The target is a bacterial protein containing a ribbon-helix-helix CopG domain, and the sequence used here may be just one domain of it. Its binding site lay on helices, where charged and polar side chains were mixed with aromatic and aliphatic ones. The binder was a nanobody (VHH), numbered here sequentially along the chain and not by an antibody scheme.

Target sequence: MEAVGLLRKIAQELQLTEEDLIRQGLRAFLEQRIRELRAEWIEITGRYGVAGVEEMEARYREGTLKEADTWRDLQRLDRLEYQIEQLQRLLETLS

Starting nanobody: EVQLVESGGGVVQPGGSLRLSCAASGFTVSKASMSWVRQAPGKGPEWVSSILGNTGLTLYADSVKGRFTISRDNSKNTLYLQMNSLRPEDTALYYCAKERRRPLSLDYSSQGTLVTVSS

Predicted complex (target, then binder):
Amino acid sequence: MEAVGLLRKIAQELQLTEEDLIRQGLRAFLEQRIRELRAEWIEITGRYGVAGVEEMEARYREGTLKEADTWRDLQRLDRLEYQIEQLQRLLETLS
Amino acid sequence: EVQLVESGGGVVQPGGSLRLSCAASGFTVSKASMSWVRQAPGKGPEWVSSILGNTGLTLYADSVKGRFTISRDNSKNTLYLQMNSLRPEDTALYYCAKERRRPLSLDYSSQGTLVTVSS
Repeated sequence: MEAVGLLRKIAQELQLTEEDLIRQGLRAFLEQRIRELRAEWIEITGRYGVAGVEEMEARYREGTLKEADTWRDLQRLDRLEYQIEQLQRLLETLS
Repeated sequence: EVQLVESGGGVVQPGGSLRLSCAASGFTVSKASMSWVRQAPGKGPEWVSSILGNTGLTLYADSVKGRFTISRDNSKNTLYLQMNSLRPEDTALYYCAKERRRPLSLDYSSQGTLVTVSS
């Protein structure tokens, strides 16, 4: 079954317009992806007691964190912030 | 598929300089966090330097700060490590690596490039 046919069938069974189903489905998908990324972001930021990449970098300058001990987590945090921001921008296009 | 090919290694005297290159394919270097890792004979891998994909911030191990510079060239999709003031303890096989999403680990190349610093 092609994607358009599946969409129509599901919309009919749920008593939704195809437009409503698309909009609700995309929103739910994006929100779930953001929740997953934010959970990981919270785990990392909680590990160091920081609010994000910028604060973690400031801790290097203060000497309270060492780059060699933390660089993997900082790399991941940097990418998480980017990914979350991009998904939030996509959510805004649905409004 | 992701491929990383290192080059630029060689034999140099203490105090010398080398520039390592890491040609990438299958992804855009400027959009990924990239690292250099080295492994001396009989030792485990040692992180050397990283450049962050989103912010572009650079990080260095204490042992190389002020001597090594990580950079990237988007037009060539290539990562570089400029190594100055080389010391015998910098002798190692150098790998470039791309951050993997999970587990929190690095993708290593299959070959690496050998740097030997000897008088």

All structures and binding effects were computed rather than measured, and may be mistaken.

At the start, the nanobody's Trp47, Leu52 and Leu59 together covered a patch around target Trp71 and Leu74. Binder Gly53, Asn54 and Thr55 formed backbone hydrogen bonds with target Asp78, while binder Ser33, Ser35 and Glu99 surrounded target Gln75. Target Glu67 made a salt bridge with binder Lys65 and a backbone hydrogen bond with binder Tyr60. Each trial mutated the best design so far and was compared with it.

Trial 1 combined Asn54Gly and Leu59Arg, and computed binding went down. The variant could not be placed reliably on the target, so only the old contacts offered clues. Asn54 had rested against target Asp78 and Tyr82, and Leu59 against target Tyr60, Glu67, Trp71 and Leu74. Removing the first side chain or putting a charge into the largely hydrophobic surroundings of the second could each have been costly.

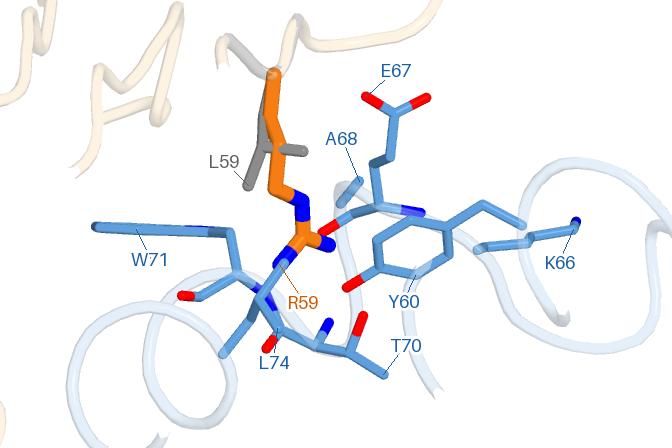
Leu59Arg laid onto the earlier pose, with the old side chain gray, the new one orange, and target residues including Tyr60, Trp71 and Leu74 blue. Each close-up shows one of several predicted models, with close polar atoms joined by dashes; the text follows the consensus of the predictions, so the two can differ.

Trial 2 made Thr55Ser, which left predicted binding about the same. Serine kept the hydroxyl group and, like threonine, hydrogen-bonded to target Asp78 through both side chain and backbone. Threonine's extra methyl group therefore seemed to contribute little. The starting design was retained.

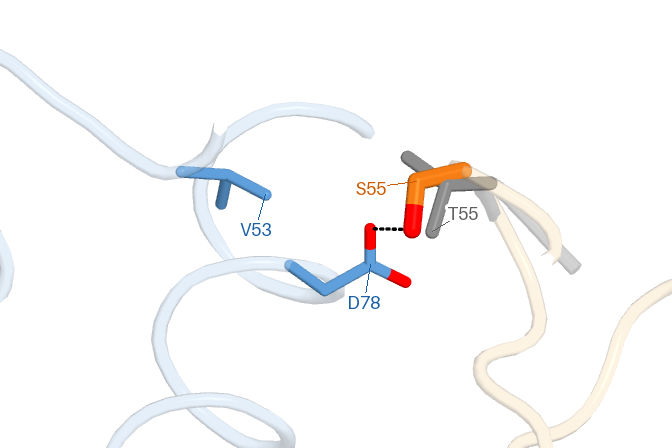
Thr55Ser beside target Val53 and Asp78.

In trial 3, Leu57Tyr made no clear difference to computed binding. Leucine had touched target Glu57, and the larger ring also reached target Tyr60 and Arg61. Meanwhile, binder Thr55 traded its side-chain hydrogen bond with target Asp78 for one with Glu57. Gains and losses may have cancelled, and the mutation was not kept.

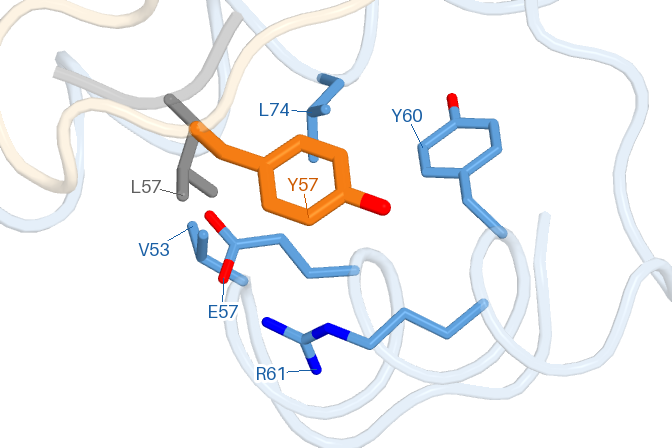
Leu57Tyr with target Glu57, Tyr60 and Arg61.

Trial 4, Ser35Asp with Thr55Leu, was predicted to diminish binding. No dependable model of the complex emerged. Ser35 had hydrogen-bonded to target Gln75, and Thr55 to target Asp78. Leucine has no hydroxyl to offer, and aspartate may have brought a poorly compensated charge into the interface, but the two effects could not be separated.

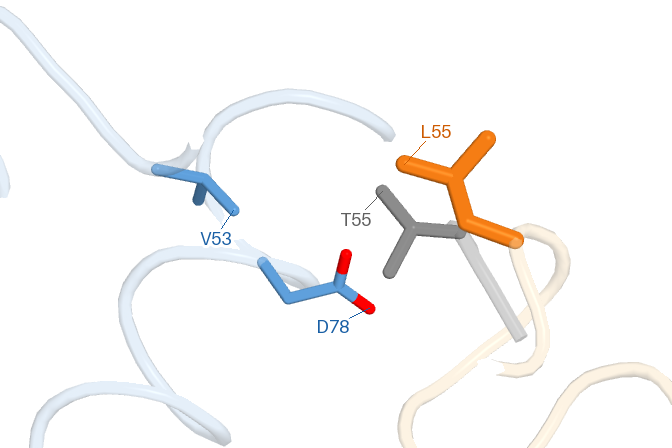
Thr55Leu overlaid on the earlier pose, near target Val53 and Asp78.

Trial 5 paired Ser33Leu with Leu57Ile, and computed binding fell. Ser33 had lain against target Gln75 and Leu57 against target Glu57, but the variant's position on the target was uncertain. One mutation added considerable bulk, whereas the other only moved a branch point. This pair alone could not show which mattered.

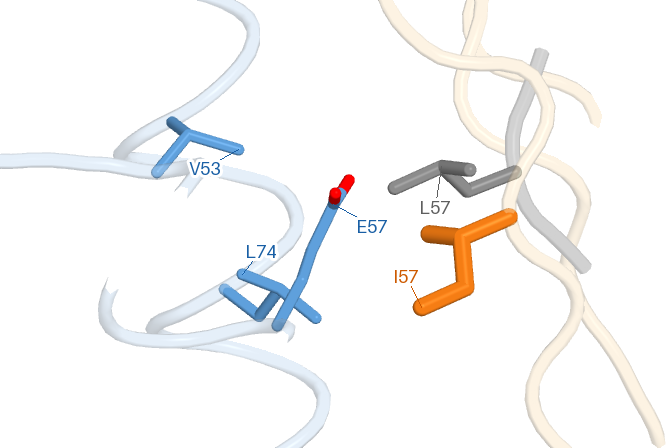
Leu57Ile with target Val53, Glu57 and Leu74.

Trial 6 tested Ser33Leu by itself, and it was predicted to diminish binding. Again there was no trustworthy bound arrangement, so this mutation was sufficient to cause a loss. A small, polar serine probably fitted beside target Gln75 where a larger, nonpolar leucine could not. The starting nanobody remained the best design so far.

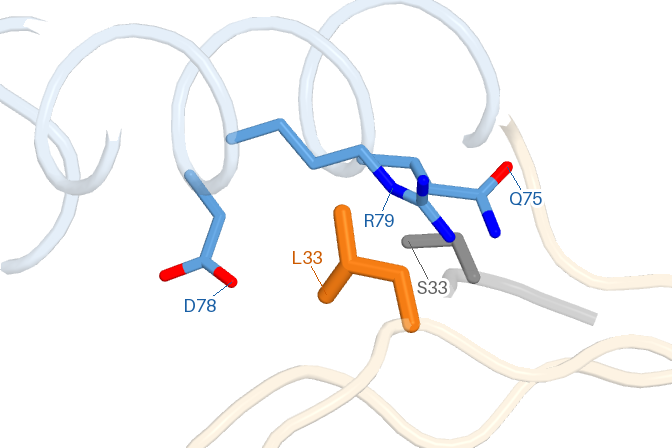
Ser33Leu near target Gln75, Asp78 and Arg79.

Trial 7 introduced Pro103Ser and Leu104Gln into CDR3, the nanobody's third binding loop, and computed binding went up. Neither old residue had touched the target consistently. Gln104 now hydrogen-bonded to target Asp73 and lay along Arg76, which Ser103 only grazed. An amide plausibly suited this charged surface better than leucine, although removing proline might also have let the loop adjust. Both mutations were carried forward.

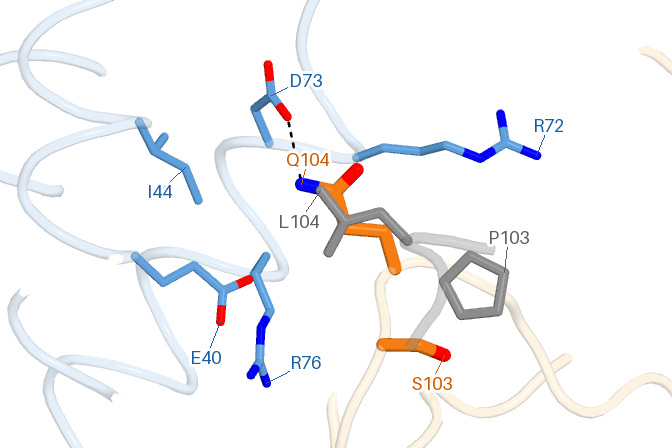
Leu104Gln and Pro103Ser with target Arg72, Asp73 and Arg76.

In trial 8, Leu57Ile alone was predicted to boost binding, and it was kept. Isoleucine touched target Glu57 just as leucine had, so the contacts did not explain the gain. The result did suggest that Ser33Leu had been the liability in trial 5: a useful mutation can be hidden by its partner.

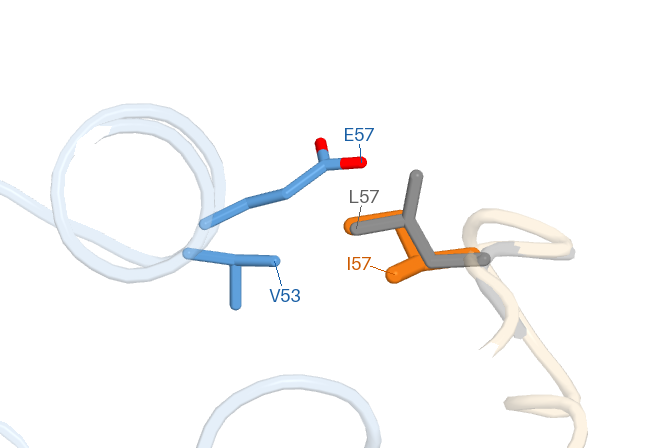
Leu57Ile next to target Val53 and Glu57.

With Ser33Lys and Ser35Lys in trial 9, computed binding dropped sharply. In the best design so far, Ser33 sat against target Gln75, and Ser35 lightly brushed target Trp71 and Gln75. The double lysine variant had no reliable placement. Long, charged side chains probably overfilled this space, consistent with the earlier losses when either serine was enlarged.

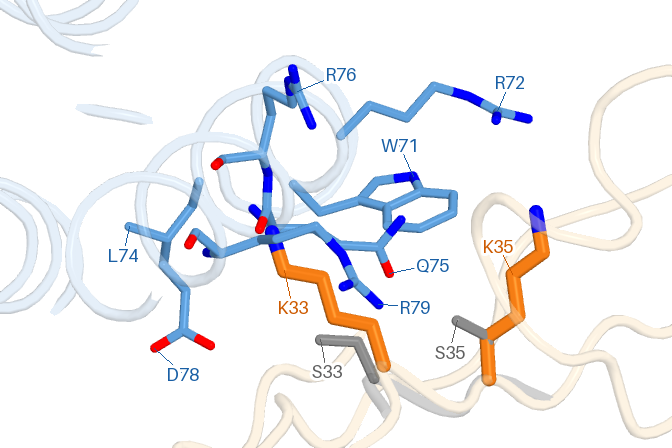
Ser33Lys and Ser35Lys laid onto the earlier pose, with target Trp71, Gln75 and Arg79.

Trial 10 brought in Glu99Asp and Ser105Glu, which together were predicted to boost binding. Glu99 had by now formed a salt bridge with target Arg79, and the shorter aspartate preserved it along with the contact to target Gln75. Binder Ser35 regained its hydrogen bond to Gln75, and binder Arg100 gained a backbone hydrogen bond to Arg79, although binder Lys98 came near that same positive charge.

Position 105 had no lasting contact before or after. The gain might have come from a better seated loop, from added negative charge near an arginine-rich surface, or both. The pair was carried forward.

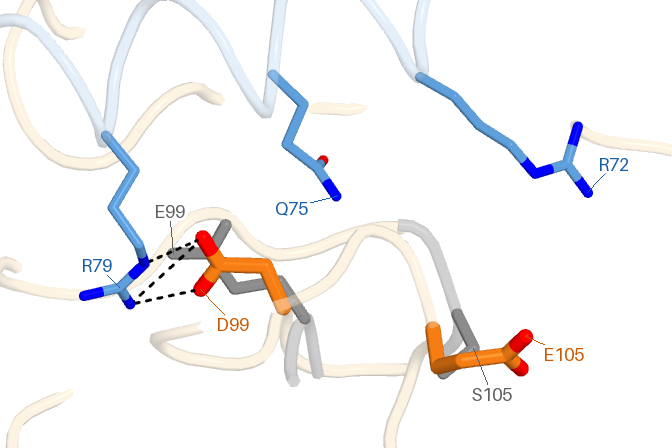
Glu99Asp and Ser105Glu with target Arg72, Gln75 and Arg79.

Trial 11 joined Arg102Gly to Gln104Phe, and computed binding went down steeply. Glycine removed a positive charge near target Arg33, which in isolation might have helped, but it may also have loosened the loop. Phenylalanine still lay against target Arg72 and Arg76 but could not make glutamine's hydrogen bond to Asp73. The hydrogen bonds just gained by binder Ser35 and Arg100 also disappeared, and a new one from binder Asp99 to target Gln75 evidently did not compensate.

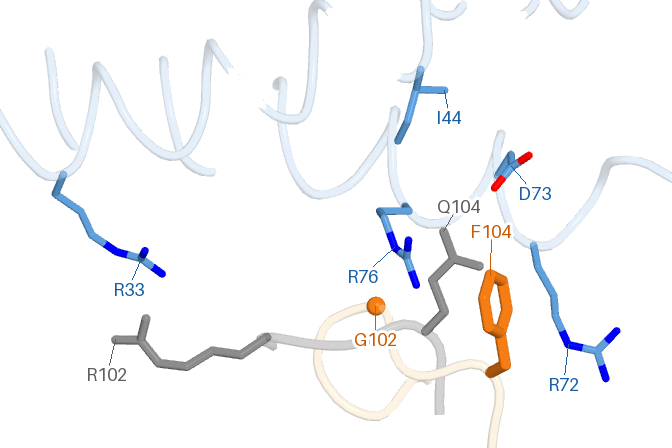
Gln104Phe and Arg102Gly with target Arg33, Arg72, Asp73 and Arg76.

In trial 12, Thr55Ser and Leu59Lys were predicted to diminish binding greatly, and the complex could not be modelled with confidence. Thr55Ser had been neutral in an earlier background, so suspicion fell on the lysine. Both variants that put a positive charge at binder position 59 had lost ground, suggesting that target Tyr60, Trp71 and Leu74 preferred a hydrophobic neighbour.

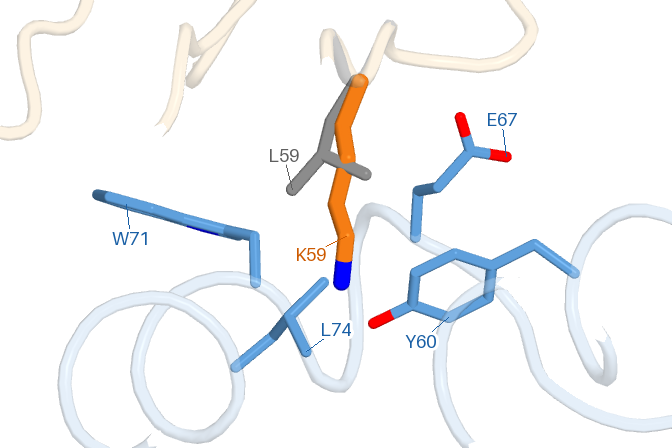
Leu59Lys overlaid on the earlier pose, among target Tyr60, Glu67, Trp71 and Leu74.

Trial 13 made Arg101Tyr, and computed binding held roughly steady. The backbone hydrogen bonds to target Arg76 and Gln83 survived, and the ring added contact with Gln83. Target Arg79 exchanged a backbone hydrogen bond with binder Arg100 for one with binder Lys31. Position 101 seemed tolerant, perhaps because its hydrogen bonds did not require a particular side chain. Tyrosine was not adopted.

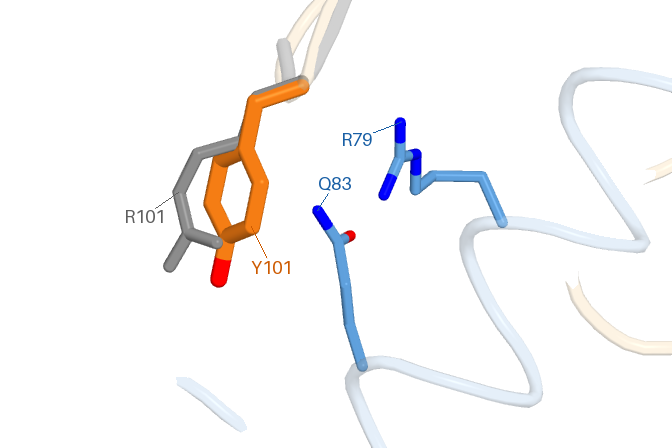
Arg101Tyr beside target Arg79 and Gln83.

Trial 14 restored two original residues through Asp99Glu and Ser103Pro, and computed binding declined. Glutamate kept the salt bridge to target Arg79, while proline gave up serine's faint contact with target Arg76. Binder Ser35 lost its hydrogen bond to target Gln75, and binder Gln104 its contact with target Arg72. Either reversion may thus have acted by shifting its neighbours.

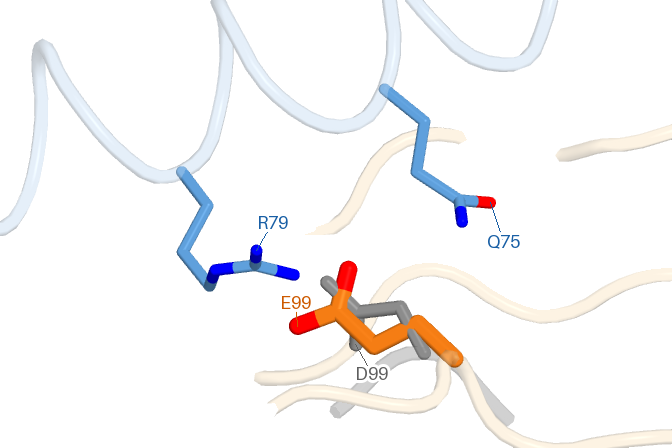
Asp99Glu with target Gln75 and Arg79.

Trial 15 combined Asp99Glu with Gln104Phe and was predicted to diminish binding. The salt bridge to target Arg79 again persisted, but phenylalanine touched only target Arg76, losing Arg72 and Asp73. The hydrogen bonds from binder Ser35 and Arg100 went too. This fitted a preference for Asp99 and Gln104, which both stayed, although neither had been tested alone.

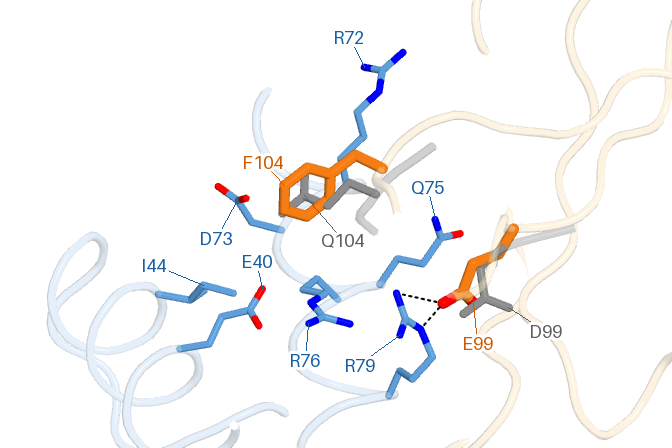
Gln104Phe and Asp99Glu with target Asp73, Gln75, Arg76 and Arg79.

Trial 16 made Leu52Arg and Gln104Glu, and computed binding fell by a large margin. Arg52 formed salt bridges with target Glu57 and Asp78, and Glu104 with target Arg76 and Arg79. However, the nanobody shifted: its positions 33, 35 and 52 lost their contacts with target Gln75, its Trp47 left target Ala68, and the hydrogen bond to target Asp73 vanished. The new charge pairs apparently could not repay the disruption of the existing fit, and neither mutation was kept.

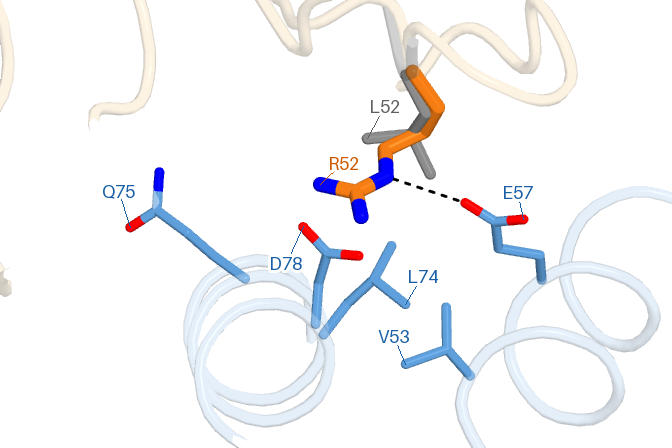
Leu52Arg, with the old binder laid onto the new pose, near target Glu57, Leu74, Gln75 and Asp78.

In trial 17, Arg101Glu was predicted to boost binding and was retained. The backbone hydrogen bonds to target Arg76 and Gln83 remained, and binder Gln104 gained one to target Arg72. Glutamate formed no salt bridge of its own. Since uncharged tyrosine had made little difference here, the benefit may have come from longer-range attraction to the target's arginines more than from simply removing a positive charge.

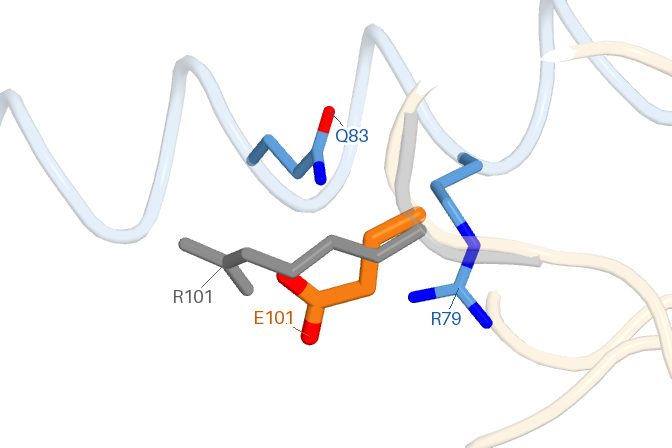
Arg101Glu beside target Arg79 and Gln83.

That variant was the best overall. It carried Leu57Ile, Glu99Asp, Arg101Glu, Pro103Ser, Leu104Gln and Ser105Glu, its interface was modelled with confidence, and its predicted binding was far better than that of the starting nanobody.

Final nanobody: EVQLVESGGGVVQPGGSLRLSCAASGFTVSKASMSWVRQAPGKGPEWVSSILGNTGITLYADSVKGRFTISRDNSKNTLYLQMNSLRPEDTALYYCAKDRERSQELDYSSQGTLVTVSS

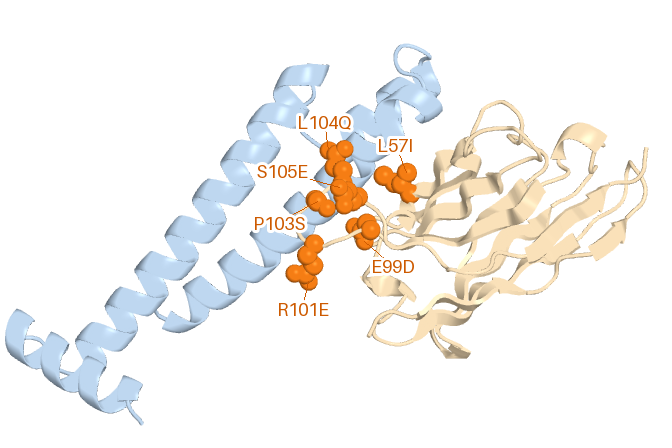
The whole final complex, with the target pale blue, the binder pale orange, and side chains that differ from the start as orange spheres.

Against this target, the predictions favored a binder that preserved its original core. Hydrophobic Trp47, Leu52 and Leu59 covered the patch around target Trp71 and Leu74, and small serines at 33 and 35 accommodated target Gln75. Binder residues 53 to 55 held target Asp78, with either threonine or serine supplying a hydroxyl at 55, while binder Tyr60 and Lys65 engaged target Glu67. Isoleucine was preferred to leucine at binder position 57.

In CDR3, facing target Arg72, Arg76 and Arg79, the predictions favored polar and selectively acidic side chains. Glutamate at 101 had the most direct support. Aspartate at 99, serine at 103, glutamate at 105 and a glutamine at 104 reaching target Asp73 were supported only through paired mutations. The predictions argued against bulk at 33 and, less directly, against larger or charged residues at 35, positive charge at 52 or 59, and replacing Gln104 with phenylalanine or glutamate. Extra contacts, even salt bridges, did not raise computed binding when they came at the expense of the established fit around target Gln75 and Asp78.